The starting design is a 71-residue minibinder whose three helices sit against release factor glutamine methyltransferase from Actinomycetes.

Target sequence: MTSAAAGPDRAGARVRTPSAHSQHAPHSQHSQHAPRTPHAPGWRPGAEPGPDLRAEIDAAAAVLSAAGVASPRADAEQLAAHATGEPRWRLALAGAMTPAERELLHGLVARRAARVPLQHLVGTVGFRYLTLTVGPGVFVPRPETETVVGWAIDTVRAAGWDRPVCVDLCTGSGAIALALADELPGARVYAVDSDPDALLWAKRNVVLTGRAITVHHADVGIDLSGGAASRHGGTPGAAGVMAATEVLADLLGRVDLVVSNPPYLCDDERGTLEPEVGDHDPPAALWGGPDGLAGVRAVAAVAADLLRDGGRLVIEHADRHGSAAPALLRTHGRWDDVHDHQDLTGRDRFVTATCRPRGGPGPARGAAGTAGEER

Starting binder: MKTPKEENIEIYEKYLEEFKEEEKKNGGMDIMVEAFELQLELIKKGEPSSDPHWLMKKAYERKIEKLKEKK

Predicted starting complex, target first:
Amino acid sequence: MTSAAAGPDRAGARVRTPSAHSQHAPHSQHSQHAPRTPHAPGWRPGAEPGPDLRAEIDAAAAVLSAAGVASPRADAEQLAAHATGEPRWRLALAGAMTPAERELLHGLVARRAARVPLQHLVGTVGFRYLTLTVGPGVFVPRPETETVVGWAIDTVRAAGWDRPVCVDLCTGSGAIALALADELPGARVYAVDSDPDALLWAKRNVVLTGRAITVHHADVGIDLSGGAASRHGGTPGAAGVMAATEVLADLLGRVDLVVSNPPYLCDDERGTLEPEVGDHDPPAALWGGPDGLAGVRAVAAVAADLLRDGGRLVIEHADRHGSAAPALLRTHGRWDDVHDHQDLTGRDRFVTATCRPRGGPGPARGAAGTAGEER
Amino acid sequence: MKTPKEENIEIYEKYLEEFKEEEKKNGGMDIMVEAFELQLELIKKGEPSSDPHWLMKKAYERKIEKLKEKK
Repeated sequence: MTSAAAGPDRAGARVRTPSAHSQHAPHSQHSQHAPRTPHAPGWRPGAEPGPDLRAEIDAAAAVLSAAGVASPRADAEQLAAHATGEPRWRLALAGAMTPAERELLHGLVARRAARVPLQHLVGTVGFRYLTLTVGPGVFVPRPETETVVGWAIDTVRAAGWDRPVCVDLCTGSGAIALALADELPGARVYAVDSDPDALLWAKRNVVLTGRAITVHHADVGIDLSGGAASRHGGTPGAAGVMAATEVLADLLGRVDLVVSNPPYLCDDERGTLEPEVGDHDPPAALWGGPDGLAGVRAVAAVAADLLRDGGRLVIEHADRHGSAAPALLRTHGRWDDVHDHQDLTGRDRFVTATCRPRGGPGPARGAAGTAGEER
Repeated sequence: MKTPKEENIEIYEKYLEEFKEEEKKNGGMDIMVEAFELQLELIKKGEPSSDPHWLMKKAYERKIEKLKEKK
């Protein structure tokens, strides 16, 4: 989770706006789709001449700046591109807005100034080489998570694994899983989340991106109580939600790679979030219990059951967890080669580990799986 | 033995049916169902779109055409 966990109000913890890096023309947006309804530069059929698009963008940016939006010009440009149907890079060439386009832009700007997330207004976000759909009910993928999944992809390629089996735990919109499927052709990718609303977005993204992943509604066992013993009524999760290890029973001990961005905000961060995050991201995607590590614990436990001997675990965490998350894995008993890594801004961001072979000498007896044969 | 394309088609058909059921229960999904049907057709032709904006635009156009045919 990339919220303001280790330093409330950090730019990287906010709603990610589509960036030139994420949406630049080289990778796809213009090669496979019909052009927008044609218009000559500077002229639009059937529309009265109006203020040029630059003047509308300037006015929108001023409104957003006054409202405290962190990147008011970039947001205004993206809203104008959405309202006109032009790609952002063509805005300098576009003619005057139609009255309907202007009215739409003004409404979008008013909602953005009320701090509705940009990505919910435009309905999409760039992630790696994909354009994903997002909206109410799903956590908007963050730019730092791109680094996390990129490391995992590079590791799989360097290891030379053919047709790897990959699992994305706490998938949200499907961002990690879809990036794995997009960049590792032939991979068999499974995505898990306990939030049925998020999974509708993940399934939308499966179809709309043309990348196949298998999506499961299941619980990874996040315990927000801080690990206190015995709970009255103590069945984890909602009634009728299967455990992740149950829905993935055929994969136990056979997964090559687990990647996860679990919720990781600490309880003491309540009340410190930017409105875009606190009011619009689903709480289940944000909170990681009193120490913010409930998600890391749950993911590590599930991954230990899923991964084959020598399989890899990659877990995003808050920058404040750069010591605690690796320490948790080192003391777990199932993980070797535990390393913490930074994102591109130099903040501690994710931990990686290798699944230790499962067992004592010879075939495991009484162990939960067919643990590896160590001698 | 199923090919990766056949496995993908099965995944898409499953999710399309789930969204059709959601549309019956709650409404508001009819354009997404149209987009899913279009993408499934493209996948079967080996020509899937990777551009959600284009796909949604084509889905709206197809929905409008279907409404005109009911006349």

All structures and effects described here are predicted by models, and none has been checked by experiment.

The binder gathers around the target helix carrying L200, K203, R204, V206, V207 and L208. On binder helix 1, Y15 lies against target K203, V206 and V215 and hydrogen-bonds to the backbone of I213 and V215. Binder N8, Y12 and F19 add packing, while E18 forms a salt bridge with target K203. Helix 2 covers target R204 and V207, and helix 3 reaches L208. Each trial mutates the best binder so far, called the reference.

What happens with I to Y at position 11, on helix 1? The result is a predicted loss. Isoleucine only grazes target A212, I213 and T214, and the variant cannot be placed reliably, so whether the ring lacks room is unknown.

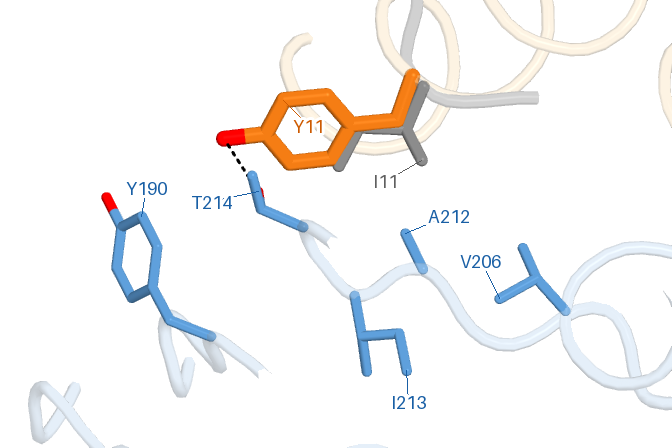
I to Y at position 11 near target A212, I213 and T214, with the old side chain gray, the new one orange and target residues blue. Throughout, dashed lines are the polar contacts of just the one model drawn; some don't hold up in repeat predictions, and the text doesn't count them.

How about Y to K at position 15 with H to V at position 53? The pair underperforms in silico. It removes both the ring bonded to the target strand and helix 3's hydrogen-bonding partner for target T124. No dependable pose emerges, and either mutation could be responsible.

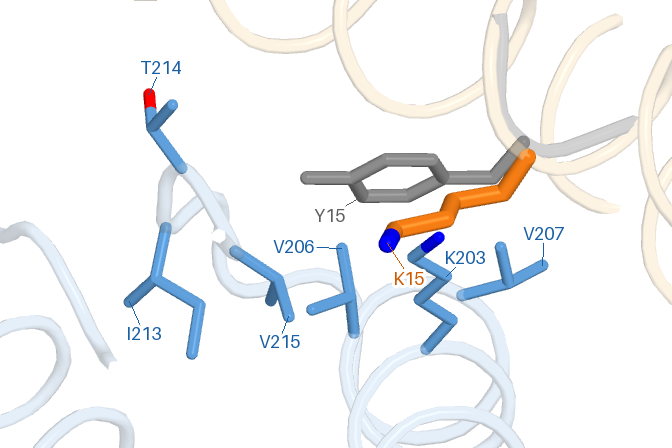
Y to K at position 15, overlaid on the reference pose beside target K203, I213 and V215.

What of Y to A at position 15 with S to H at position 49? The modelled interface deteriorates. Alanine cannot reach as tyrosine does, while loop residue S49 only brushes target L208 to G210. That casts suspicion on position 15, but the placement is uncertain and the mutations are not separated.

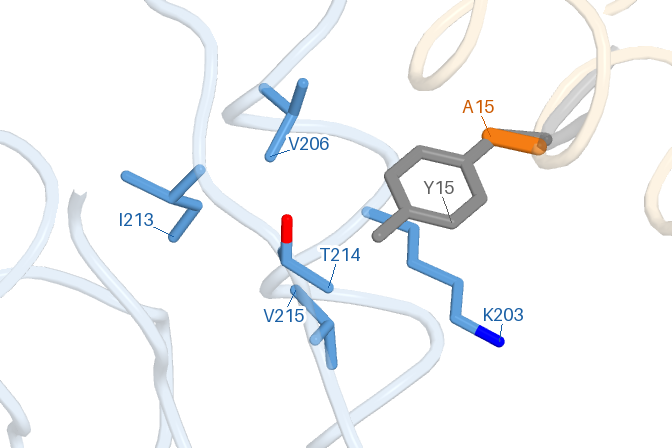
Y to A at position 15, overlaid on the reference pose near target V206, I213 and V215.

What does N to Q at position 8 do? It brings a large predicted gain and becomes the reference. Both amides rest against target A212, but glutamine, one methylene longer, also hydrogen-bonds to the backbone of G210. Binder Y12 gives up its own bond to that residue, and binder E7 gains a salt bridge with target R188. The extra reach plausibly seats helix 1 better.

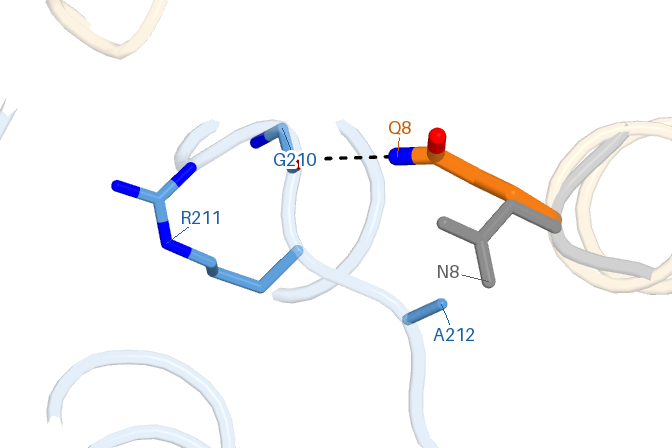
N to Q at position 8 beside target G210, R211 and A212.

On helix 2, how do F to D at position 36 and Q to V at position 39 fare together? They underperform badly in silico, leaving no trustworthy pose. Both original residues cover target V207, and Q39 bonds to its backbone. A charge beside this nonpolar patch and the missing amide are both plausible costs.

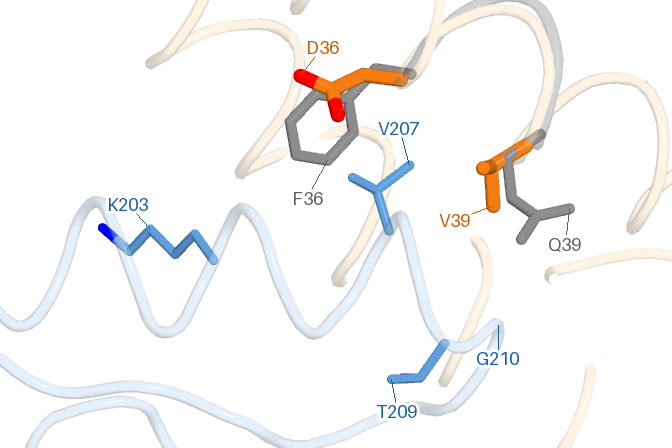
F to D at position 36 and Q to V at position 39, overlaid on the reference pose near target K203, V207 and G210.

What follows from Y to F at position 15? A large predicted loss, with no reliable placement. Only the hydroxyl is removed, which suggests that its bonds to the backbone of target I213 and V215 help anchor the binder.

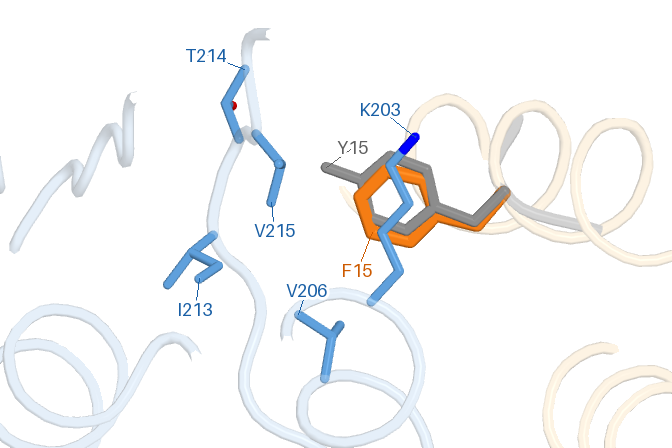
Y to F at position 15 beside target V206, I213 and V215.

And F to Y at position 36 with D to E at position 51? This pair outperforms the reference in silico, and both mutations are carried forward. Y36 keeps the ring against target V207 and adds a hydrogen bond to the backbone of K203. Binder P4 and A35 gain contact with target R163 and V207 respectively, while binder F19 leaves R204. Loop position 51 only skims target L208 either way, so tyrosine is the likelier contributor, though this trial does not isolate it.

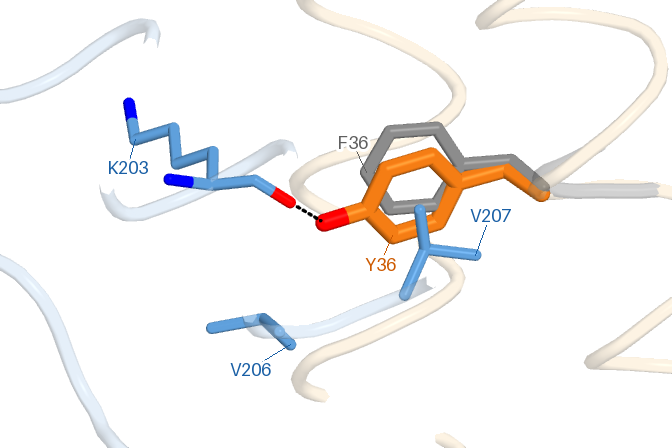
F to Y at position 36 near target K203, V206 and V207, with the old binder overlaid on the new pose.

What if P to R at position 4 accompanies Y to F at position 36? The modelled interface deteriorates. In a shifted pose, R4 trades proline's packing on target R163 for a backbone bond to A187, but puts positive charge near target R188. F36 loses the bond to target K203. Either change could explain the decline.

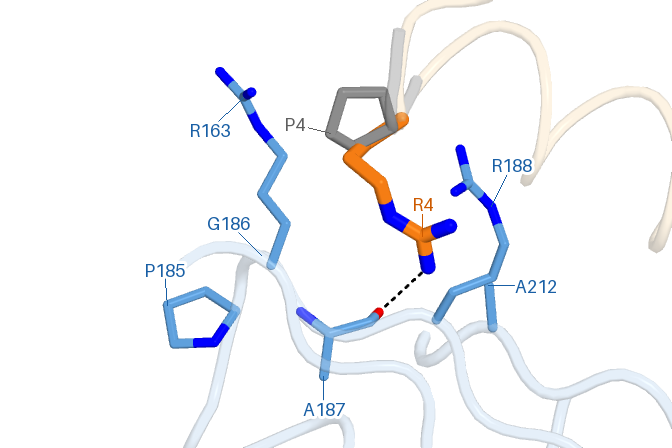
P to R at position 4 near target R163, A187 and R188.

How does F to E at position 19 turn out? It is a predicted loss. Glutamate forms a salt bridge with target R204, but the ring's packing on L200 and K203 disappears, and binder A35 leaves target V207. The ion pair apparently does not repay the lost nonpolar contact.

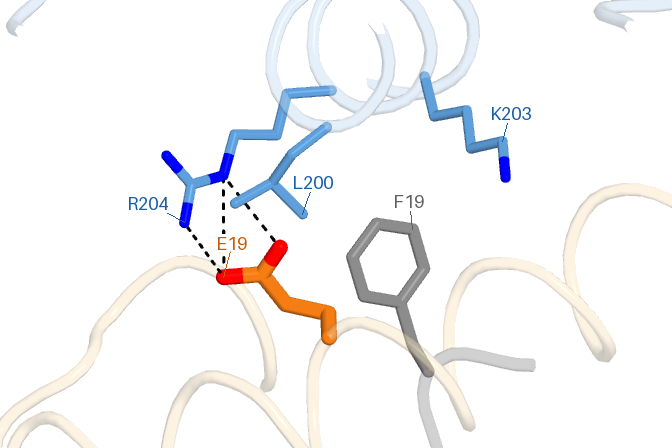
F to E at position 19 beside target L200, K203 and R204.

What about Y to W at position 15? The modelled interface deteriorates sharply. Tryptophan still lies against target K203, V206 and V215 but makes neither backbone bond. The binder shifts, and its P4, I11 and Y12 lose contacts. An aromatic ring seems insufficient without a well-placed hydroxyl.

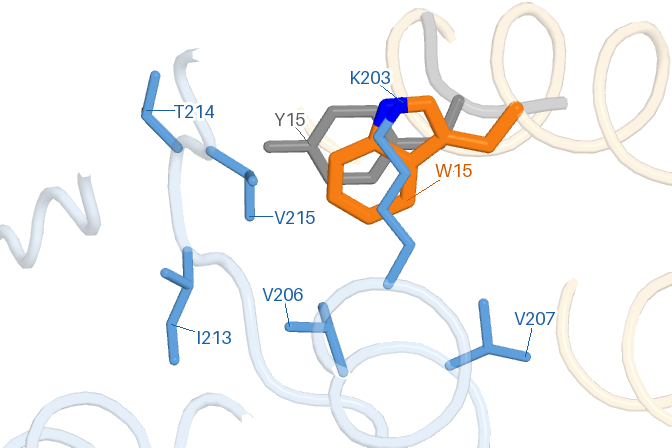
Y to W at position 15 among target K203, V206, I213 and V215.

Where does Y to L at position 36 lead? To a predicted loss. Leucine still covers target V207 but cannot bond to the backbone of K203. The pose also moves, drawing binder Y12 off target V207 and G210, and new contacts elsewhere apparently fail to compensate.

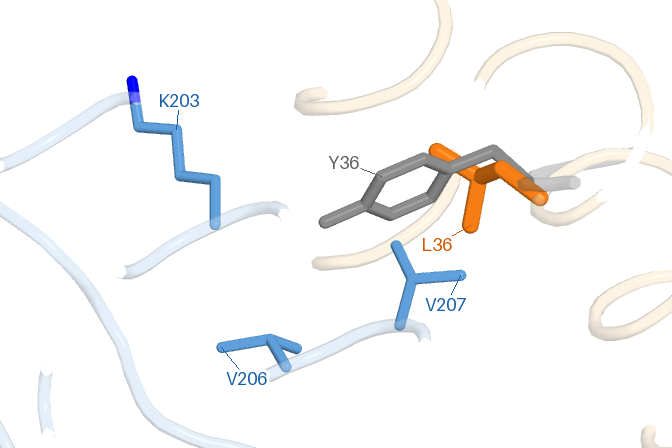
Y to L at position 36 near target K203, V206 and V207.

And Y to I at position 36? The prediction is essentially unchanged, so the reference keeps tyrosine. Isoleucine also holds target V207, lacks the backbone bond and shifts the pose, but here binder Y12 keeps its packing. The bond therefore looks dispensable, provided the neighbouring residues settle well.

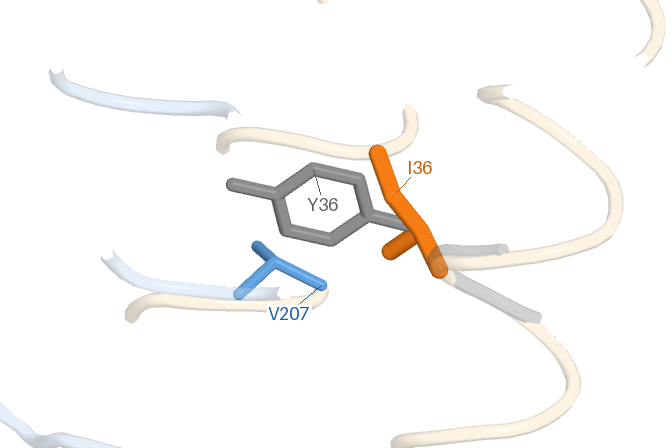
Y to I at position 36 beside target V207, with the old binder overlaid on the new pose.

In the loop before helix 3, what does S to T at position 49 do? It underperforms in silico. Serine lightly touches target L208, T209 and G210, and threonine just T209 and G210. Such faint contacts do not explain the result.

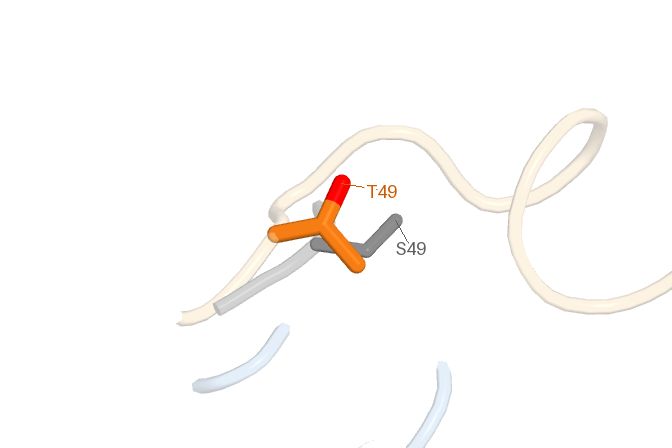
S to T at position 49, with no target residue near enough to draw.

Next door, what comes of S to H at position 50? The predicted loss is large. Serine only brushes target L208, T209 and R211, and histidine just L208. Yet the pose shifts, binder P4 and I11 lose their packing, and Y15 loses its bond to target I213. Bulk in this loop may dislodge helix 1.

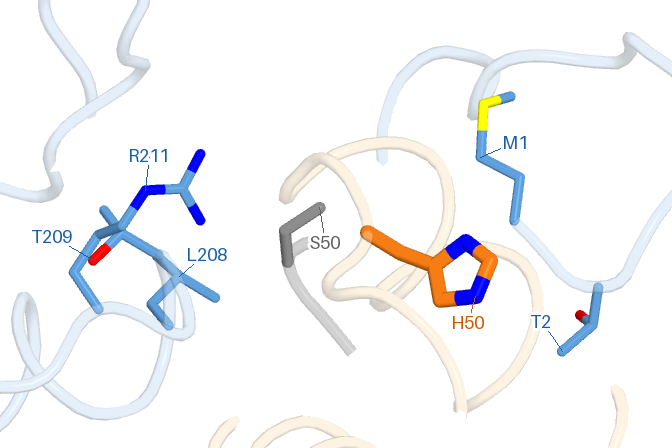
S to H at position 50 near target L208, T209 and R211.

How does Y to E at position 15 compare? It underperforms heavily in silico and cannot be positioned with confidence. A carboxylate offers neither a ring to lie on target V206 nor a donor for backbone carbonyls, which probably outweighs any attraction to K203.

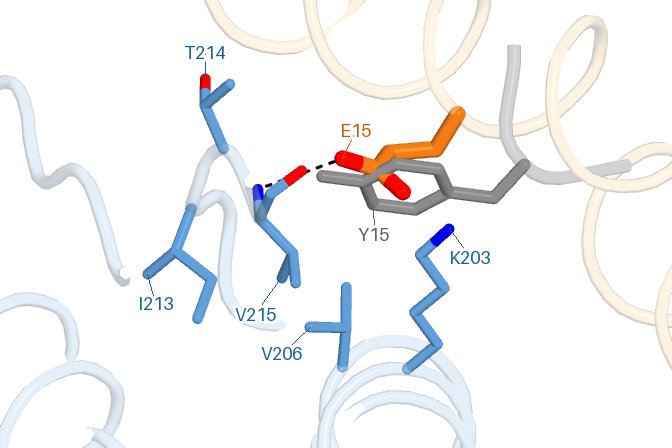
Y to E at position 15 near target K203, V206, I213 and V215.

What is the effect of A to L at position 35? The modelled interface improves, and the mutation is kept. Alanine reaches only target V207, whereas leucine spans V207 and L208, probably burying more of this nonpolar patch. Binder S50 also settles against target T209, while binder L55 loses contact with V207.

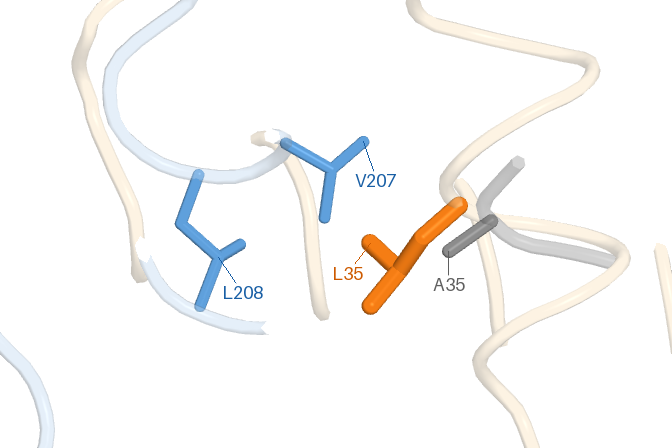
A to L at position 35 beside target V207 and L208.

This variant is the best overall, a large predicted gain over the start with a confidently modelled interface. It carries N to Q at position 8, A to L at position 35, F to Y at position 36 and D to E at position 51.

Final binder: MKTPKEEQIEIYEKYLEEFKEEEKKNGGMDIMVELYELQLELIKKGEPSSEPHWLMKKAYERKIEKLKEKK

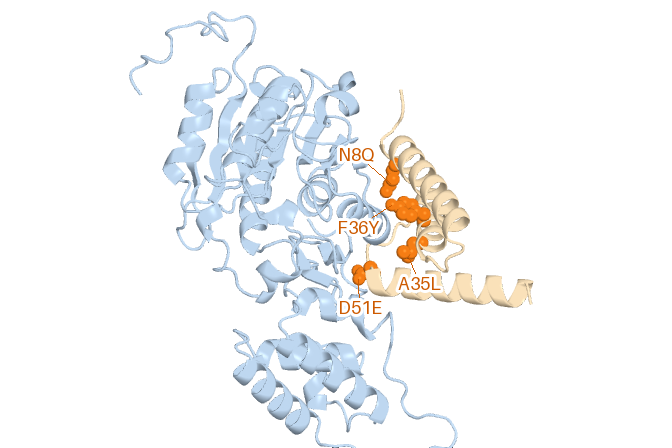
The final complex, with the target pale blue, the binder pale orange and side chains that differ from the start as orange spheres.

So what does this target want? The predictions favor nonpolar cover for its V206, V207 and L208, surrounded by hydrogen bonds to its backbone. On binder helix 1, that means tyrosine at 15, where no tested substitute suffices, glutamine at 8, and phenylalanine over an acid at 19. Binder Y12 adds packing and backbone bonds, while E7 and E18 meet the target's positive charges. On helix 2, the models prefer leucine at 35 and tyrosine or isoleucine at 36, with Q39 bonding to the backbone of target V207. Binder P52, L55 and M56 cover target L208.

The predictions also favor leaving binder I11, S49 and S50 alone, since the larger replacements tried fare worse even at these lightly touching positions. Arginine at 4, aspartate at 36 and valine at 39 look best avoided too, though each appears only alongside another mutation.